The site on the PadR N-terminal domain-containing transcription regulator posed a problem of mixed chemistry. Its largely helical surface set nonpolar isoleucine, leucine and proline side chains among lysines and glutamates, so a binder had to cover hydrophobic groups while accommodating charges of both signs.

The target sequence was: MNTENTKAQMRKGILEFCILSLISKKEMYVSDLMEALKSGALDVVEGTLYPLLTRLKNTELLTYRWEESTGGPPRKYYSITPKGIEFLNELKTTWNQLTDAVNKITNPS

The starting binder, a 115-residue nanobody, was: QLQLVESGGGLVQAGGSMRLSCAASRNIEFWAVGWHRQAPGKQRELVAKITGDSLDYADSVKGRFTISRDNTKNTVYLQMNSLKVEDTAVYYCAAGTSRDEWGYWGQGTQVTVSS

A model of the two together, with the target as the first chain:
């Protein structure tokens, strides 16, 4: 069994929750977000992250503005919207319910 | 809808202390929460804000006021020490984003500081 593929599949369902949680605390560039995810042991590549950010923006959970950058192209600076915060609170509730259910199933006494 | 209810206001002598509470009807862990105040004849001003682990205060209250959050009780507090007569105002709790986009407001609680 390829453990890297299995780990990636297990993480797909929580990545949105992690992204919204991080950005709710402060606005972020994509590079800041990648660094924060890596620090939490959720390594993601840009090819996975950019489509997700686009979807979160298009569903109005996130917004962004262009920030001028010294010596390079402008970069997107993401912020969470009030709708995003409401959705994040729902995800937190779902996550708690899911982790409780998984623990009961995988650690029966 | 998120509902916010302030409590803890009242009359206090200058130099005294008071703690305001803002109880939320739902989890507020991910909301920015701000205490605002409006003195008679003046504009409403943000006094203290908590966003995640970040705390921000107006210069007029730094060192005297402390904002804190208890997510298990869905409550945000404002501890006000060394109160001055100019702190007299209606204090409002608000929830919003880190960009000060305040979407939900409480009804306000009166704080009166007498000399």
């Amino acid at each position: 069994m390829n453990t890297e593929n299995t780990k990636a599949q297990m993480r797909k369902g929580i990545l949105e929750f992690c992204i919204l949680s991080l950005i709710s605390k402060k606005e972020m560039y994509v590079s800041d977000l990648m660094e924060a995810l890596k620090s939490g042991a959720l390594d993601v590549v840009e090819g996975t992250l950019y489509p997700l950010l686009t979807r979160l923006k298009n569903t109005e959970l996130l917004t962004y503005r262009w920030e001028e950058s010294t010596g390079g192209p402008p970069r997107k600076y993401y912020s969470i919207t009030p709708k995003g915060i409401e959705f994040l609170n729902e995800l937190k509730t779902t996550w708690n319910q899911l982790t409780d259910a998984v623990n009961k199933i995988t650690n029966p006494s | 809808q998120l509902q916010l209810v302030e409590s803890g206001g009242g009359l206090v002598q200058a130099g005294g202390s008071m703690r305001l509470s803002c109880a939320a009807s739902r989890n507020i862990e991910f909301w920015a929460v701000g205490w605002h105040r409006q003195a008679p004849g003046k504009q409403r001003e943000l006094v203290a804000k908590i966003t995640g682990d970040s705390l921000d205060y107006a210069d007029s209250v730094k060192g005297r006021f402390t904002i804190s959050r208890d997510n298990t009780k869905n409550t945000v507090y404002l501890q006000m020490n060394s109160l001055k007569v100019e702190d007299t105002a209606v204090y409002y709790c608000a929830a919003g984003t880190s960009r000060d986009e305040w979407g939900y407001w409480g009804q306000g609680t009166q704080v009166t500081v007498s000399s």

All structures and binding effects described here were predicted by computation, and none was measured. Residues are numbered sequentially along each chain, not by an antibody scheme. Each variant was made from, and compared with, the working design, the best one up to that point.

According to the prediction, the W31Q variant bound the target less well than the starting design. In the binder's CDR1 loop, Trp31 had rested against target Pro82, Ile85 and Glu86. Glutamine could not be placed reliably, but its smaller, polar side chain was probably a poor substitute for the broad indole ring.

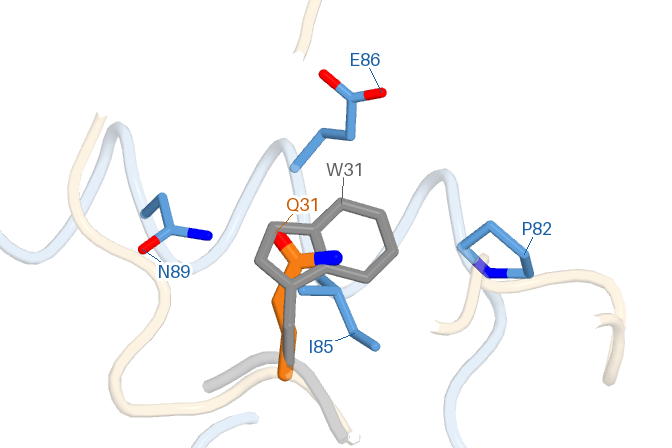
W31Q is overlaid on the earlier pose, with the old side chain in gray, the new one in orange, and target Pro82, Ile85, Glu86 and Asn89 in blue. The close-ups each come from a single predicted structure, whose polar contacts are dashed; the discussion ignores those that don't recur across predictions.

As a result of E29D, predicted affinity was neither gained nor lost, and the working design kept Glu29. This CDR1 residue formed a salt bridge with target Lys92. The variant's geometry was uncertain, although the shorter aspartate may have preserved the attraction through its negative charge.

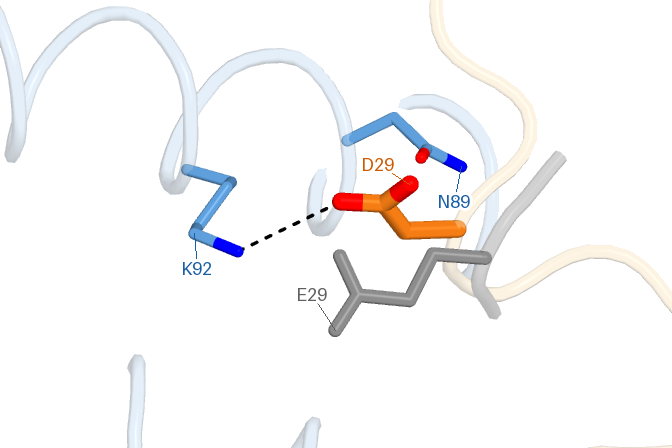
E29D is shown beside target Asn89 and Lys92.

The E29S mutation compromised predicted affinity. Serine removed the charge that had paired with target Lys92, and no dependable pose emerged. Together with the tolerance of aspartate, this suggested that charge mattered more here than exact length.

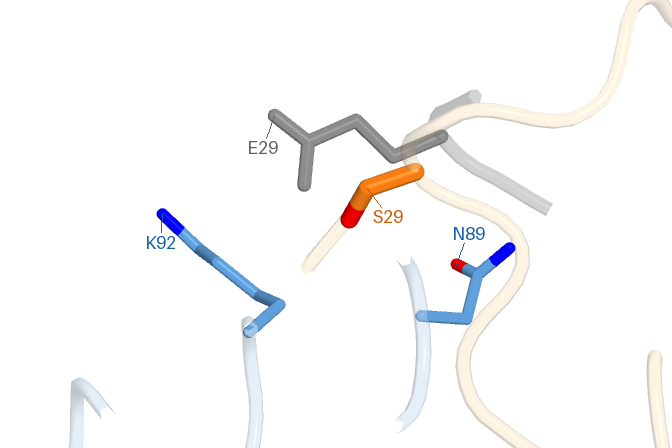
E29S is shown beside target Asn89 and Lys92.

For T97E, the computed verdict was likely worse binding. Thr97, in the binder's CDR3 loop, had lain against target Pro82. The new contacts were unresolved, but a longer, charged side chain would plausibly be costly to bury beside that nonpolar ring.

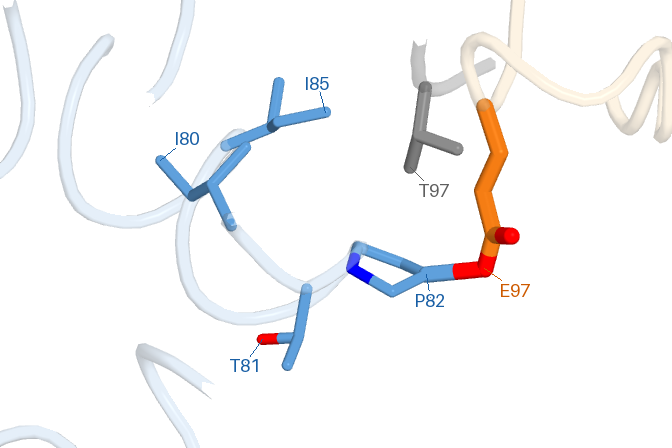
T97E appears with target Ile80, Thr81, Pro82 and Ile85.

The modelled complex with the G96L variant was less tight than that of the working design. Gly96 in CDR3 had only grazed target Ile85. Leucine had no reliable placement and may have crowded the loop or restricted a backbone shape open to glycine.

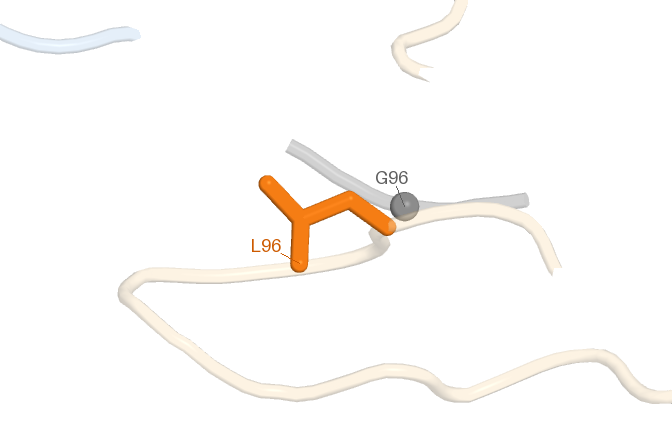
G96L is overlaid on the earlier pose, with no target residue near enough to draw.

The F30I variant was predicted to bind worse than the working design. Phe30 in CDR1 had nestled against target Ser21, Leu88, Asn89 and Lys92. Although the variant's pose was uncertain, the shorter, branched isoleucine probably could not span this patch as the flat ring did.

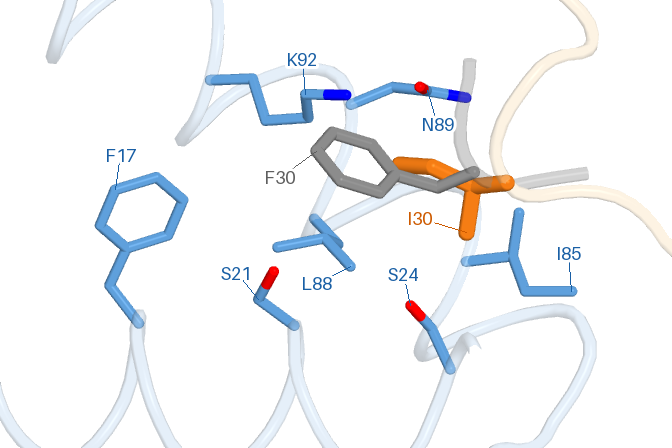
F30I is shown among target residues including Ser21, Leu88, Asn89 and Lys92.

With R99G, predicted affinity was gained, and this variant became the working design. Arg99 in CDR3 had packed and formed a salt bridge with target Glu27 and hydrogen-bonded to target Ser79, but it also lay near the target's positively charged Arg65. Glycine only brushed Glu27, while binder Thr97 gained packing with target Ile80 and Thr81, and binder Glu101 with target Pro82. Relief of repulsion and a resettled loop may have outweighed the lost interactions.

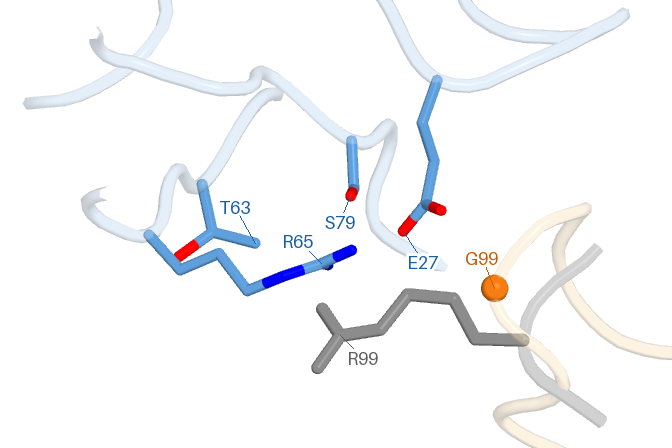
R99G appears with target Glu27, Thr63, Arg65 and Ser79.

The T97L mutation reduced computed affinity relative to the new working design. Binder Thr97 by then fitted against target Ile80, Thr81, Pro82 and Ile85. Leucine could not be positioned with confidence, and its bulk perhaps cost more than its hydrophobicity returned.

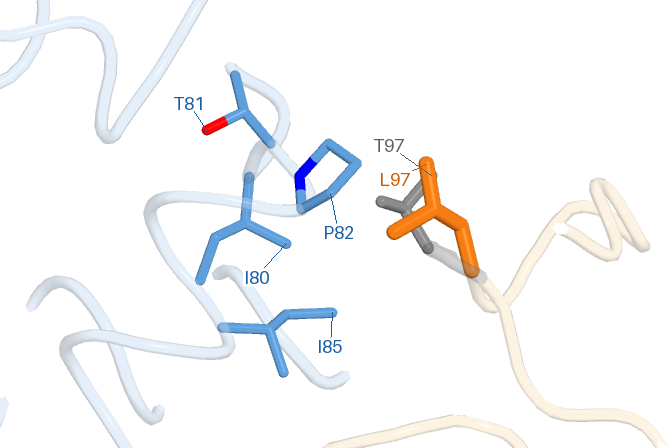
T97L appears with target Ile80, Thr81, Pro82 and Ile85.

For G96V, the prediction came down to far worse binding. Glycine's marginal contact with target Ile85 gave way to an unresolved pose. Since leucine had also been unfavorable, binder position 96 appeared to need glycine's small size or backbone freedom.

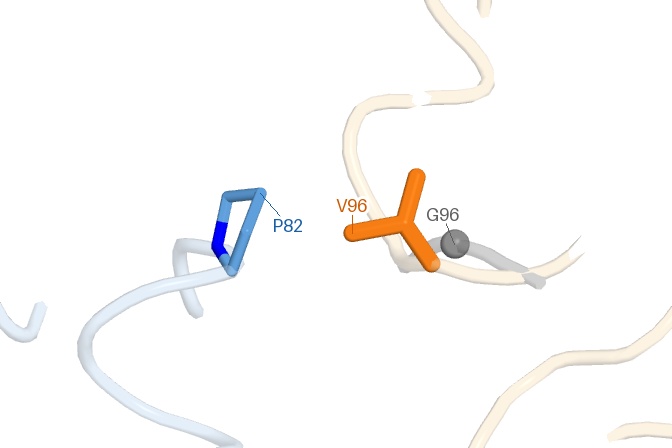
G96V is overlaid on the earlier pose beside target Pro82.

The T97N variant was expected to bind far less tightly than the working design. No trustworthy arrangement replaced threonine's packing against target Ile80, Thr81, Pro82 and Ile85. Asparagine's larger, more polar amide may have been hard to accommodate in so close a fit.

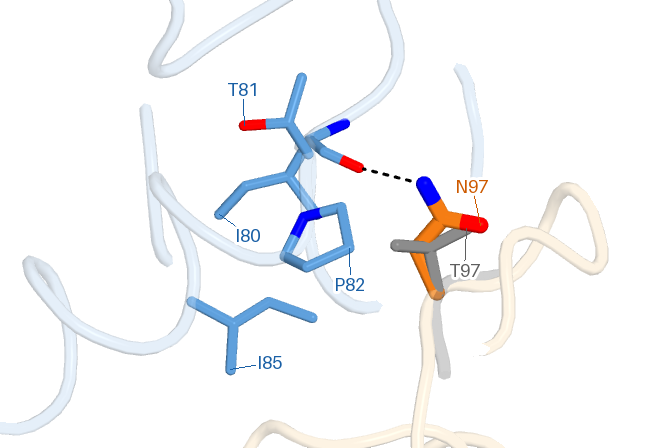
T97N appears with target Ile80, Thr81, Pro82 and Ile85.

According to the prediction, the G99N variant bound about as well as the working design, which retained Gly99. Where glycine had made little contact, asparagine packed against target Glu27 and hydrogen-bonded to it. However, a salt bridge between binder Arg26 and target Glu86 disappeared, as did packing between binder Thr97 and target Ile80, so gains and losses may have cancelled.

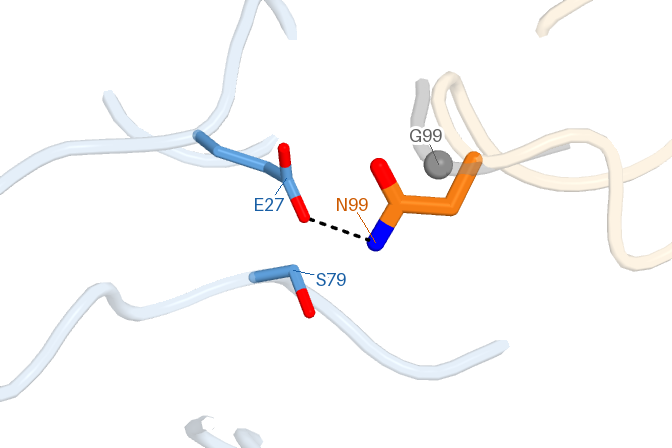
G99N is shown beside target Glu27 and Ser79.

As a result of D100G, modelled affinity rose, and the mutation was carried forward with R99G. Neither residue at this CDR3 position touched the target consistently, and binder Thr97 lost its packing with target Ile80, so the contacts did not explain the gain. Altered loop flexibility or charge remained possible causes.

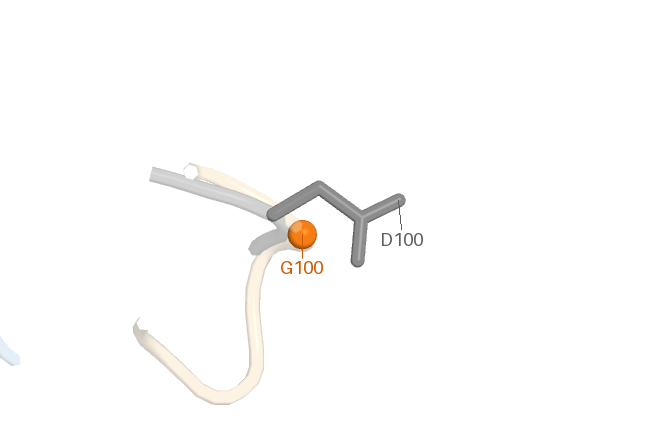
D100G is shown with no target residue near enough to draw.

The S98K mutation severely compromised predicted affinity. Ser98 in CDR3 had skimmed the target from Ile23 through Glu27, whereas lysine lightly met only target Lys25 and Lys26. The salt bridge from binder Arg26 to target Glu86 was also lost. A long, positive side chain beside these lysines plausibly brought both repulsion and crowding.

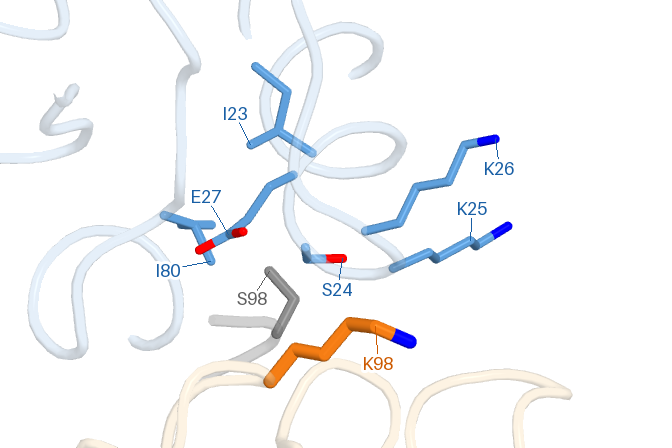
S98K appears with target Ile23 through Glu27 and Ile80.

For T97G, the computed verdict was much better binding, and the mutation joined the working design. Threonine had pressed against target Thr81 and Pro82, while glycine made only glancing contact with these and with Ile80 and Ile85. Elsewhere, binder Phe30 and Ser98 gained packing against target Ser24, and the Ser98 backbone hydrogen-bonded to that of target Ile80. Removing the side chain apparently let the loop settle against the target's strand.

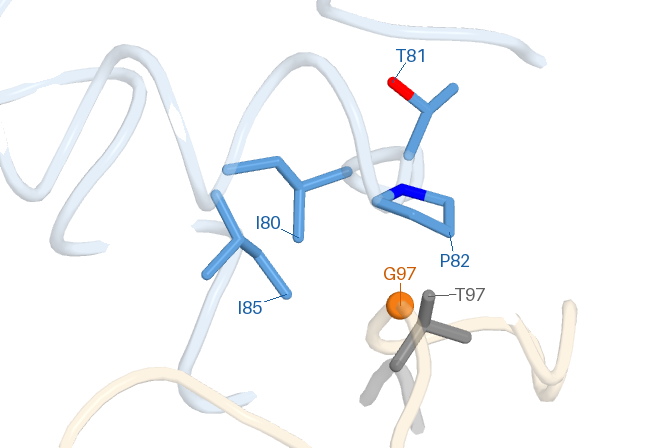
T97G appears with target Ile80, Thr81, Pro82 and Ile85.

The modelled complex with the T51E variant was far less tight than that of the working design. Thr51 in CDR2 had sat at the fringe of target Ser24, Lys25 and Lys26. Glutamate might seem suited to those lysines, but it yielded no reliable pose, leaving the loss unexplained by contacts.

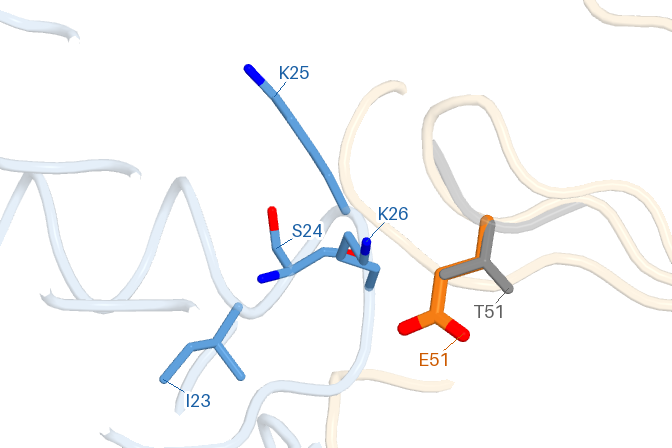
T51E is overlaid on the earlier pose beside target Ile23, Ser24, Lys25 and Lys26.

The G97R variant was predicted to bind far worse than the working design. Glycine had lain lightly along target Ile80, Thr81, Pro82 and Ile85. Arginine's placement was uncertain, but its bulk probably blocked the loop's close approach, consistent with the other enlargements at this position.

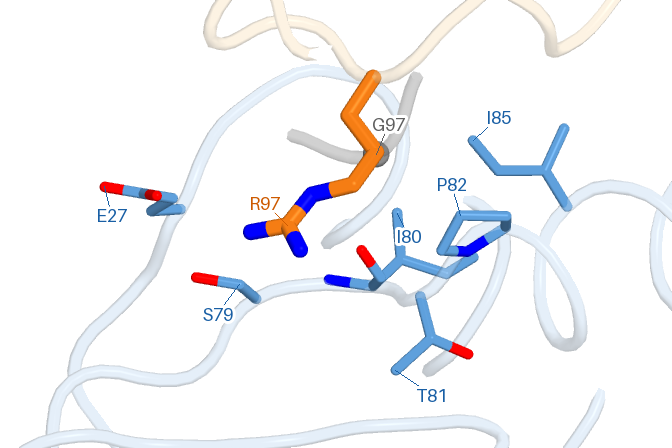
G97R appears with target Glu27, Ser79, Ile80, Thr81, Pro82 and Ile85.

The best design overall combined T97G, R99G and D100G and was predicted to bind far better than the start, with a confidently modelled interface.

Its sequence was: QLQLVESGGGLVQAGGSMRLSCAASRNIEFWAVGWHRQAPGKQRELVAKITGDSLDYADSVKGRFTISRDNTKNTVYLQMNSLKVEDTAVYYCAAGGSGGEWGYWGQGTQVTVSS

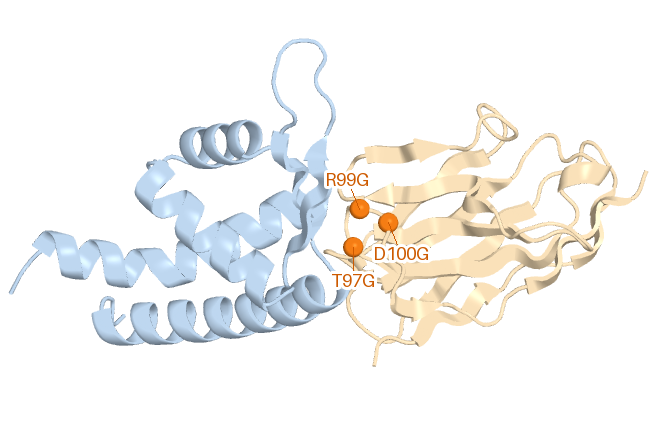
The whole final complex is shown with the target in pale blue, the binder in pale orange and the side chains that differ from the start as orange spheres.

Against this target, the predictions favored aromatic packing flanked by complementary charges in CDR1. Binder Phe30 covered target Ser24, Leu88 and Lys92, binder Trp31 covered target Pro82, Ile85 and Glu86, and either acidic residue served at binder position 29, opposite target Lys92. Target Glu86 also received a salt bridge from binder Arg26 and a hydrogen bond from binder Tyr104, while binder Glu101 lay against target Pro82, although these binder positions were not varied.

In CDR3, the predictions favored small residues: glycine at 96, 97 and 100, glycine or asparagine at 99, and serine at 98, which hydrogen-bonded to the target backbone at Ile23 and Ile80. They argued against trading the binder's aromatic rings for the smaller side chains tried, removing the charge at 29, placing glutamate at 51, adding bulk at 96 or 97, and putting a long, positive side chain at 98 or 99.